User: The target is endoribonuclease YbeY from Gammaproteobacteria: MNLQVDIKIDVEDKMAMNLVDMKLWLRRAFEASDYKNDAEVSVRVVDEVEIRRLNREFRHQDKITNILSFPAGFIEGFPNNCMMHLGDIIICSEILFREAIEQNKLISEHWAHILVHGMLHLLGFNHTNDAEAVTMENLEIEILTGYGLKNPYEESL

The starting minibinder is: MMTREEKEKEKEREQLEKILEKLEKQQKELIKILAKLKKNNDDDDDDNDDAIEFLEYKIYILNRQIRLIKRQIEGMGEE

This is the structural model for those sequences.
């Protein structure tokens, strides 16, 4: 199954992962998910002001968020041989940079984890209960460690 | 006198056309809501501007779905 990735960078900083690597991690997550359709995804890299505003509207919370996912949603009866638009991912490069420093993580590894996490959300994985959270986290770990990165959840214990 | 492949494409086309009709209805409804929000955007800008931007974003995502479906339907109609 093929994934088309459209990326728009709305910031003029150098904290963002390069476009080739961003697309690569999104494709790796897509391939690992066993998704049954060809798909497309849109990604925007934005500043902290923009992502705080968007998060406030969705969650009605004024807290730091590194990523927002806007799934296009399930379409019942969508044909298996047709391409599906999955939705949009919004990422704040400034917040990812600060988080990587605070958590003593490589910036590239933190970006990889967040991109994989956001992609799995668009593919329908969730954290609504403990069983779903374990399933999603295990898949994230499999993808990241399969390419030589650390398990992002070990150091939080 | 249709081949197996031609029957499968026609079935997929019909499925996409039904989906497209539903999504275009939704698009028209969201555009109406957006128009009302823009008319009421006089002096109380911050909250209304956030709602307008959110709705524009939802319409943008829906438009991408519609365009992708239309392109696929057109590809099935080539002779």
């Amino acid at each position: 199954m093929n994934l088309q990735v459209d990326i728009k960078i709305d910031v003029e900083d150098k904290m963002a992962m390069n476009l080739v690597d961003m697309k690569l991690w999104l494709r790796r997550a897509f391939e690992a998910s066993d998704y049954k359709n060809d798909a497309e995804v849109s990604v925007r890299v934005v500043d902290e002001v923009e992502i705080r505003r968007l998060n406030r509207e969705f969650r009605h919370q004024d807290k730091i968020t590194n990523i927002l996912s806007f799934p296009a949603g399930f379409i019942e009866g969508f044909p298996n041989n047709c391409m599906m638009h999955l939705g949009d991912i919004i990422i704040c490069s400034e917040i990812l940079f600060r988080e990587a420093i605070e958590q003593n993580k490589l910036i590239s590894e933190h970006w990889a984890h967040i991109l994989v996490h956001g992609m799995l959300h668009l593919l329908g994985f969730n954290h609504t209960n403990d069983a779903e959270a374990v399933t999603m986290e295990n898949l994230e770990i499999e993808i990241l460690t399969g390419y030589g990165l650390k398990n992002p959840y070990e150091e939080s214990l | 006198m249709m081949t197996r492949e031609e029957k499968e494409k026609e079935k997929e086309r019909e499925q996409l056309e039904k989906i497209l009709e539903k999504l275009e209805k939704q698009q028209k409804e969201l555009i109406k809501i957006l128009a009302k929000l823009k008319k009421n955007n006089d002096d109380d800008d911050d909250d209304n501007d956030d709602a307008i931007e959110f709705l524009e974003y939802k319409i943008y995502i829906l438009n991408r779905q519609i365009r992708l479906i239309k392109r696929q339907i057109e590809g099935m109609g080539e002779e």

Advisor: All structures and effects on binding discussed here are computed by a model, with nothing measured in the lab.

User: How does p.Asp47Glu + p.Asp50Glu + p.Gln65His + p.Leu68Ile compare with the starting design?

Advisor: Binder Asp47 has no steady contact, while Asp50 lies against the like-charged target Glu57. On the binder's second helix, Gln65 rests on target Ala72 and His85, and Leu68 on Glu40, Met83, Met84 and His85. The mutant is far less likely to bind, by the model, so the start remains the incumbent. No reliable pose emerges to show which replacement is responsible.

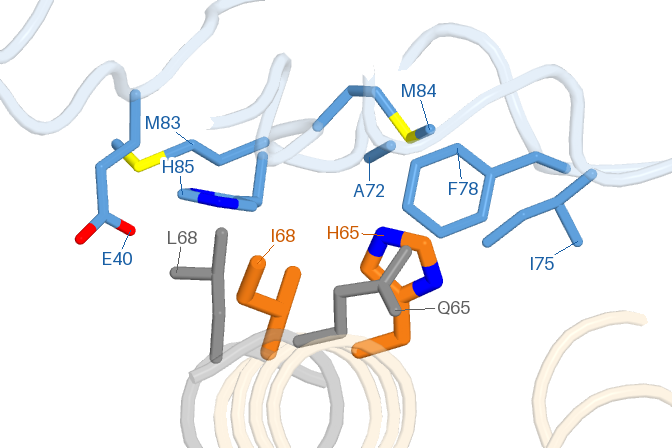
Close-up of p.Leu68Ile + p.Gln65His near target Glu40, Ala72 and His85, with old side chains gray, new ones orange and target residues blue. The close-ups each come from a single predicted structure, whose polar contacts are dashed; the description keeps to bonds found in a majority of the models.

User: What about p.Phe54Ile + p.Leu68Phe + p.Ile69Val?

Advisor: Besides Leu68, this changes binder Phe54, which meets target Phe58, and Ile69, which meets target Phe78. It is predicted to be very damaging and is dropped. Again the model cannot settle on a pose, though reshaping three hydrophobic contacts together may spoil the fit.

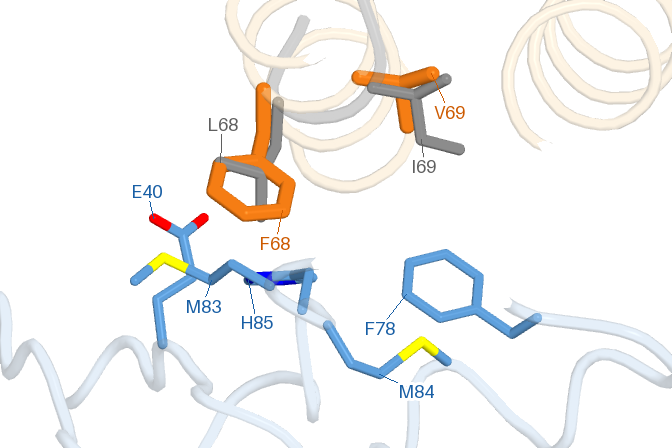
p.Leu68Phe + p.Ile69Val laid onto the earlier pose, near target Phe78, Met83 and His85.

User: And p.Glu12Thr + p.Glu56Gln?

Advisor: Glu12, on the binder's first helix, touches target Pro79 and hydrogen-bonds to Asn81; binder Glu56 has no lasting partner. The pair is predicted to improve binding and becomes the incumbent. Thr12 keeps both interactions, and Gln56 grazes target Glu57 and Phe58. Removing negative charge near Glu57 may help, but neither replacement is tested alone.

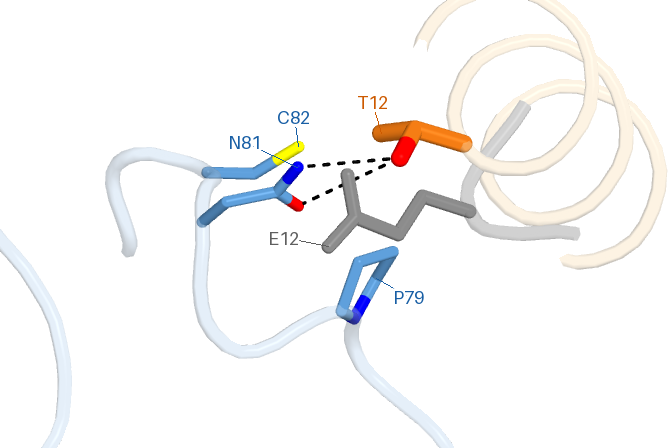
p.Glu12Thr beside target Pro79, Asn81 and Cys82.

User: What does p.Lys22Arg + p.Asp49Gly + p.Glu53Ala do?

Advisor: Binder Lys22 and Asp49 make no steady contact, and Glu53 only brushes target Arg56, Glu57 and His60. This mutant is predicted to bind better and takes over as incumbent. Arg22 hydrogen-bonds to the backbone of target Glu76, Gly49 skims His60, and Ala53 nestles against Phe58, Arg59 and His60. Binder Gln56 now bonds to the target's Glu57 backbone and lies on Phe58. Smaller, uncharged side chains plausibly let the helix sit closer.

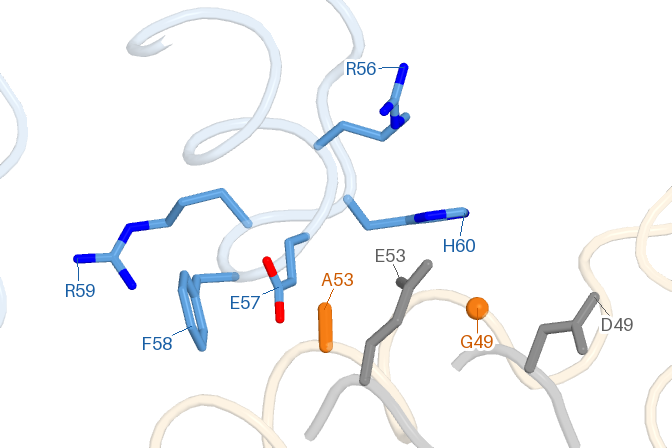
p.Glu53Ala + p.Asp49Gly alongside target Arg56 through His60.

User: How does p.Lys39Ala + p.Tyr60Arg + p.Arg64Lys + p.Leu68His fare?

Advisor: Binder Lys39 has no regular partner. Tyr60 hydrogen-bonds to target Asp88; Arg64 forms a salt bridge with Asp88, bonds to Ser42 and touches His85; Leu68 has its original contacts. The combination is expected to hurt, and the incumbent stays. Arg60 and Lys64 both pair with target Asp88, but the Ser42 bond goes, while His68 bonds to Glu40 and the Met83 backbone. Losing the tyrosine ring or crowding positive charges together could be the cost.

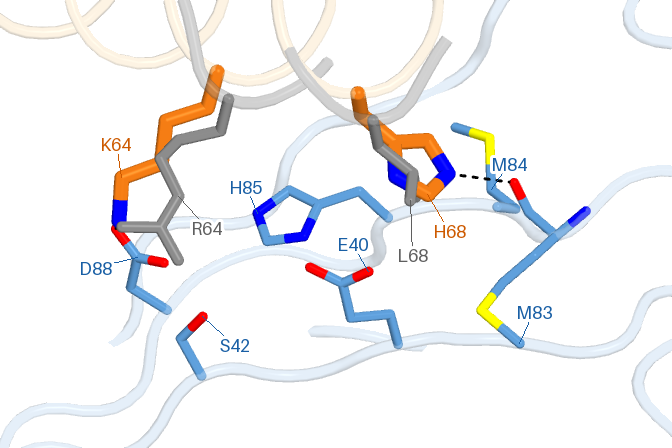
p.Leu68His + p.Arg64Lys near target Glu40, Ser42, His85 and Asp88.

User: Next is p.Gln15Ser + p.Leu16Met + p.Gln56Phe + p.Tyr57Phe.

Advisor: Binder Gln15 rests on target Pro79, and Leu16 on Phe78, Pro79 and Cys82. Gln56 bonds to the target's Glu57 backbone; Tyr57 bonds to the Pro71 backbone and touches Phe58 and Phe70. The model predicts worse binding, so nothing is kept. Met16 preserves leucine's contacts, but Ser15 hardly reaches Pro79, and neither phenylalanine side chain can make the backbone bond. Any of these losses might contribute.

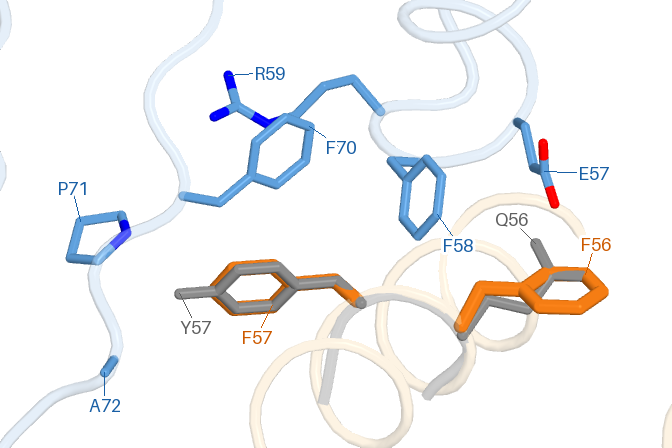
p.Tyr57Phe + p.Gln56Phe with target Glu57, Phe58, Phe70 and Pro71.

User: What happens with p.Tyr60Asp + p.Leu68Asp?

Advisor: These replace the binder tyrosine bonded to target Asp88 and the leucine lying across Glu40 and Met83 through His85. Binding is predicted to be severely impaired, and the incumbent stands. Asp60 only grazes target Phe58, Asp68 only grazes His85, and contacts loosen as far away as binder Leu16. Short acidic side chains probably leave gaps and repel target Asp88 and Glu40.

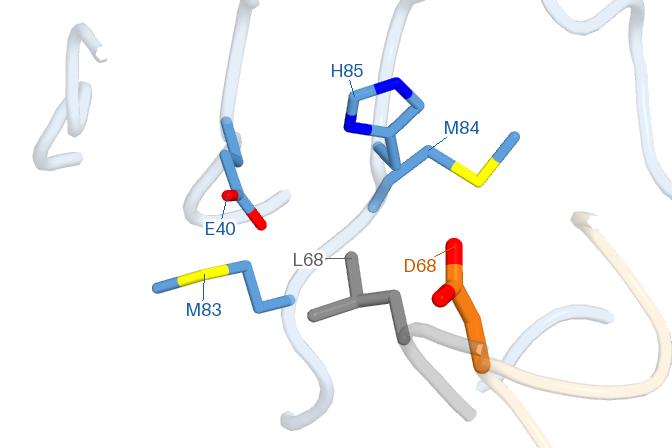
p.Leu68Asp facing target Glu40, Met83, Met84 and His85.

User: And p.Arg22Asn + p.Leu68Asp + p.Arg71Met?

Advisor: Along with Leu68, this removes binder Arg22, bonded to the target's Glu76 backbone, and Arg71, salt-bridged to Glu40. The mutant is less likely to bind, by the model, and is set aside. Asn22 and Met71 find no steady partners, and Asp68 keeps only target His85. Adding an acid near Glu40 while removing its positive partner is probably unfavorable.

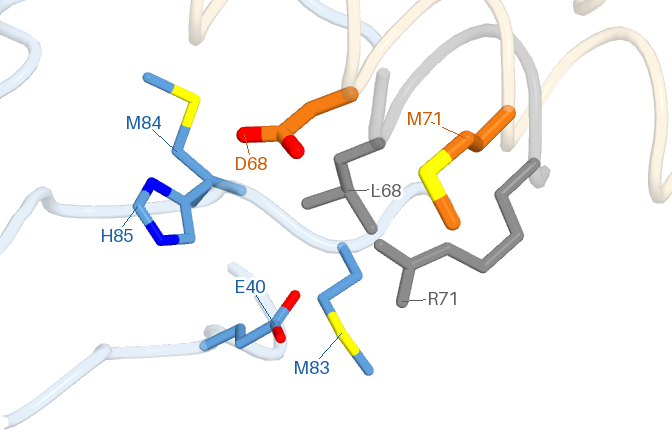
p.Leu68Asp + p.Arg71Met near target Glu40, Met83 and His85.

User: How about p.Thr12Ser + p.Leu16Ala + p.Arg64Thr?

Advisor: Binder Thr12 and Leu16 hold the target loop spanning Phe78 to Cys82, while Arg64 engages Ser42, His85 and Asp88. This is expected to hurt a great deal and is not retained. Ser12 and Ala16 scarcely reach the loop, and Thr64 touches His85 with no salt bridge or Ser42 bond. The shorter side chains seem to weaken both helices' grip at once.

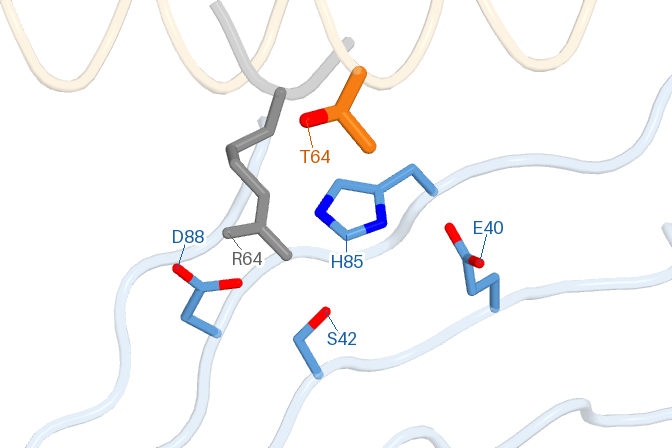
p.Arg64Thr with target Glu40, Ser42, His85 and Asp88.

User: What is the prediction for p.Ile61Gln + p.Arg64Lys?

Advisor: Binder Ile61 sits on target Phe70 and Ala72, a helical turn from Arg64 and its salt bridge. The pair is predicted to be tolerated, with no clear gain, so the incumbent stays. Gln61 hydrogen-bonds to target His85, Asp88 and the Phe70 backbone, and Lys64 reproduces arginine's contacts. The new bonds may simply offset the cost of burying a polar group.

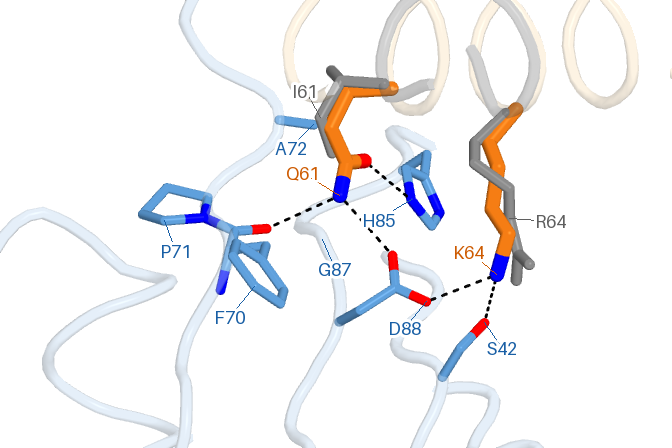
p.Ile61Gln + p.Arg64Lys near target Ser42, Phe70, His85 and Asp88.

User: Then p.Leu16Met + p.Lys58Asn + p.Arg64Tyr + p.Gln65Lys?

Advisor: Binder Leu16 and Arg64 have the contacts already described. Lys58 brushes target Ala72, and Gln65 bonds to Ala72's backbone and touches Ile75. The mutant is predicted to bind much worse and is dropped. Met16 keeps leucine's partners and Asn58 has none. Tyr64 shifts toward target Phe70, Pro71 and Ala72, hydrogen-bonding to Asp88 without a salt bridge, while Lys65 moves to the Phe74 backbone. As with threonine, losing the charge at 64 is a plausible cause.

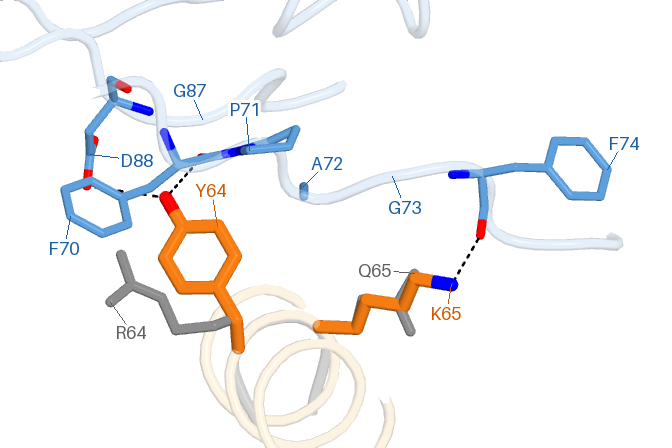
p.Arg64Tyr + p.Gln65Lys near target Phe70, Ala72, Phe74 and Asp88, with the old binder laid onto the new pose.

User: What about p.Tyr57Phe + p.Gln65Lys + p.Leu68His + p.Gln72Leu?

Advisor: Binder Tyr57 lies on target Phe58 and Phe70, Gln65 on Ala72 and Ile75, and Leu68 on Glu40 and Met83 through His85. Gln72 bonds to the target's Met83 backbone. The set is predicted to be advantageous and becomes the incumbent.

Phe57 keeps both aromatic partners without the Pro71 bond, and Lys65 keeps glutamine's contacts. His68 bonds to the backbone of target Met83 and His85, while Leu72 settles against Phe78 and Cys82. Binder Leu16 loses target Phe78, and Arg64 loses Ser42. Histidine may take over the backbone bonding while leucine adds hydrophobic contact, though no replacement is isolated. Three of them appear in earlier, poorer mutants, so context seems to matter.

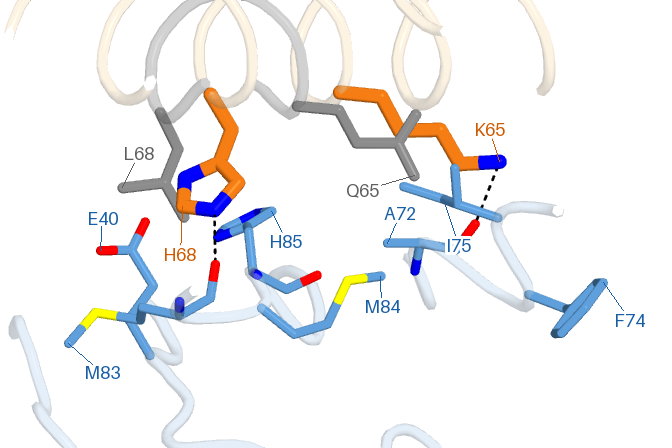
p.Leu68His + p.Gln65Lys with target Glu40, Ala72, Ile75, Met83 and His85.

User: How does p.Ile19Val + p.Asp46Glu + p.Asp50Lys compare?

Advisor: Binder Ile19 touches target Ile75 and Phe78, Asp46 sits in a loop without a steady partner, and Asp50 now rests on target His60. Predicted binding is about level, leaving the incumbent in place. Val19 moves to target Gly77, Glu46 bonds to His60, and Lys50 stays against it. Target Phe78 regains binder Leu16 but loses Ile69, so gains and losses may cancel.

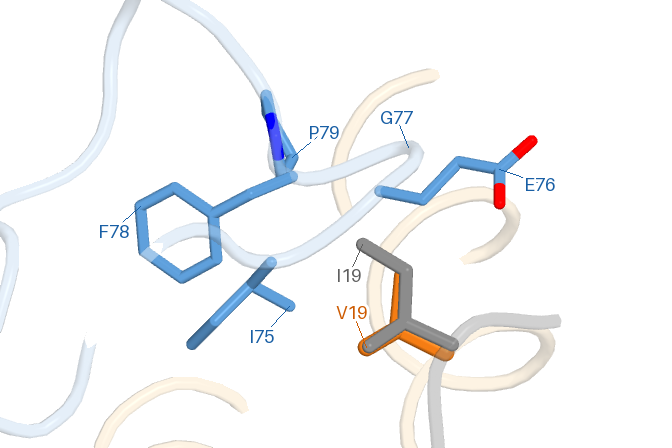
p.Ile19Val beside target Ile75 through Pro79.

User: And p.Leu16Trp + p.Asp50Leu + p.Ala53Phe?

Advisor: Binder Leu16 meets target Pro79 and Cys82, Asp50 meets His60, and Ala53 fits against Phe58, Arg59 and His60. By the model, this mutant is much less likely to bind, and it is discarded. There is no dependable pose to inspect, but large rings may not fit at 16 and 53.

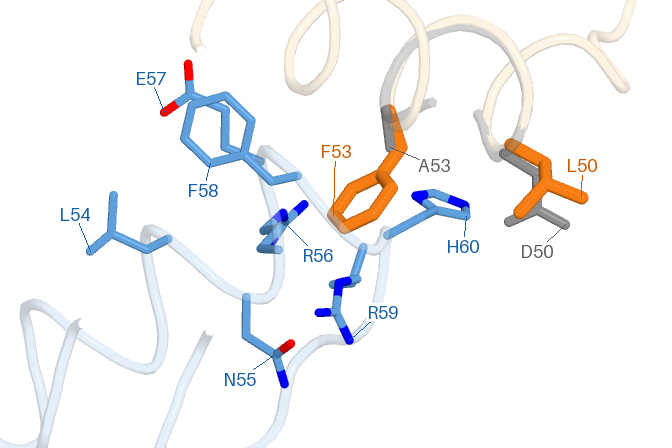
p.Ala53Phe + p.Asp50Leu laid onto the earlier pose, near target Phe58, Arg59 and His60.

User: What does p.Asp44Lys + p.Asp50Lys + p.Lys65Gln do?

Advisor: Binder Asp44 skims target His60, Asp50 rests on it, and Lys65 bonds to the Ala72 backbone. These replacements are expected neither to help nor to hurt, and are not adopted. Lys44 has no steady contact, Lys50 still meets His60, and Gln65 preserves the backbone bond. Charge seems to matter little at these positions.

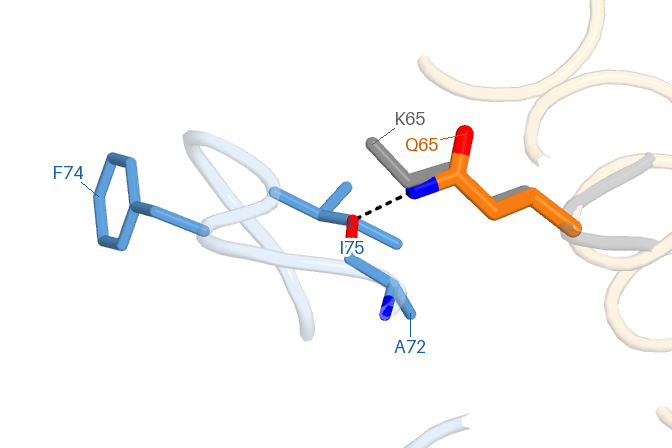
p.Lys65Gln with target Ala72, Phe74 and Ile75.

User: How about p.Asn41Asp + p.Asp46Glu?

Advisor: Both lie in the binder's connecting loop, with no lasting target contact. The model predicts essentially unchanged binding, and the incumbent remains. The new residues also stay clear of the target, which probably explains it.

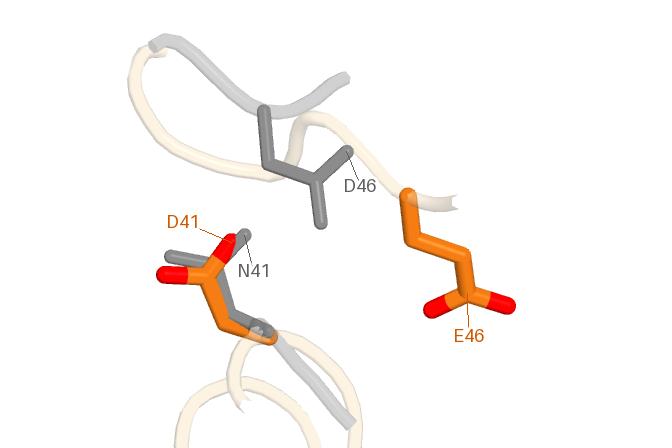
p.Asp46Glu + p.Asn41Asp, with the old binder laid onto the new pose and no target residue close enough to draw.

User: And p.Glu8Asp + p.Leu16Lys + p.Asp44Arg + p.Asp50Arg?

Advisor: Binder Glu8 has no regular partner, Leu16 lies on target Pro79 and Cys82, and Asp44 and Asp50 are by His60. The mutant is predicted to be highly damaging and is not kept. The binder takes a different pose, with Arg50 bonding to the backbone of target Pro71, Ala72 and Phe74 and the other three making no steady contact. Since lysines at 44 and 50 are tolerated, a charge at hydrophobic position 16 is the likelier cause, though the arginines may contribute.

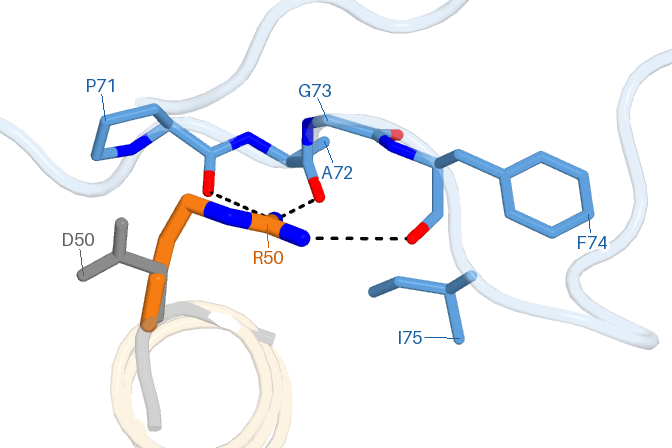
p.Asp50Arg near target Pro71 through Ile75, with the old binder laid onto the new pose.

User: What about p.Ile19Val + p.Asp50Lys + p.Lys65Gln?

Advisor: Binder Ile19 touches target Ile75 and Phe78, Asp50 touches His60, and Lys65 bonds to Ala72. This is predicted to bind about as well as the incumbent, which stays. Val19 again shifts to target Gly77, Lys50 keeps His60, and Gln65 touches Ala72 and Ile75 without the bond. Binder Leu16 regains target Phe78, perhaps compensating.

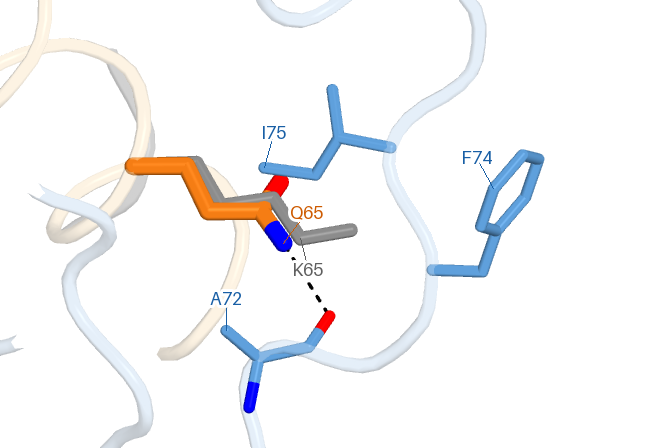
p.Lys65Gln beside target Ala72, Phe74 and Ile75.

User: Which design is best overall, and what does this target want?

Advisor: The best carries p.Glu12Thr + p.Lys22Arg + p.Asp49Gly + p.Glu53Ala + p.Glu56Gln + p.Tyr57Phe + p.Gln65Lys + p.Leu68His + p.Gln72Leu. It is predicted to bind far better than the start, with a confidently modelled interface.

Its sequence is: MMTREEKEKEKTREQLEKILERLEKQQKELIKILAKLKKNNDDDDDDNGDAIAFLQFKIYILNRKIRHIKRLIEGMGEE

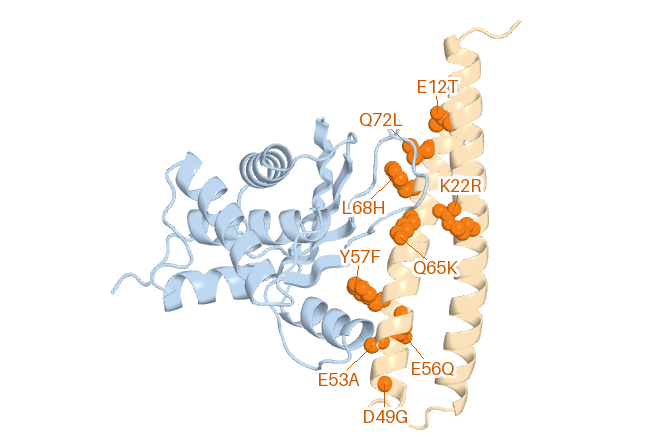
The whole final complex, with the target pale blue, the binder pale orange and side chains that differ from the start as orange spheres.

The predictions favor medium-sized hydrophobic residues at binder positions 16, 19, 69 and 72 against the target's Ile75 to Cys82 loop, with Thr12 and Arg22 hydrogen-bonding at its edges. Near target Glu57 to His60, they favor small Ala53 and neutral Gln56, followed by aromatic rings at binder 57 and 60 against target Phe58 and Phe70.

Positive side chains at binder 64 and 71 suit target Asp88 and Glu40. Lysine or glutamine at 65 can bond to the target's Ala72 backbone, and histidine at 68, accompanied by Leu72, bonds to the backbone of target Met83 and His85. The binder's connecting loop appears more forgiving.

The model disfavors combinations with acids at binder 60 or 68, an uncharged residue at 64, a bulky ring at 53, or a tiny, bulky or charged residue at 16. Because replacements always come in groups, each single-position preference remains an inference.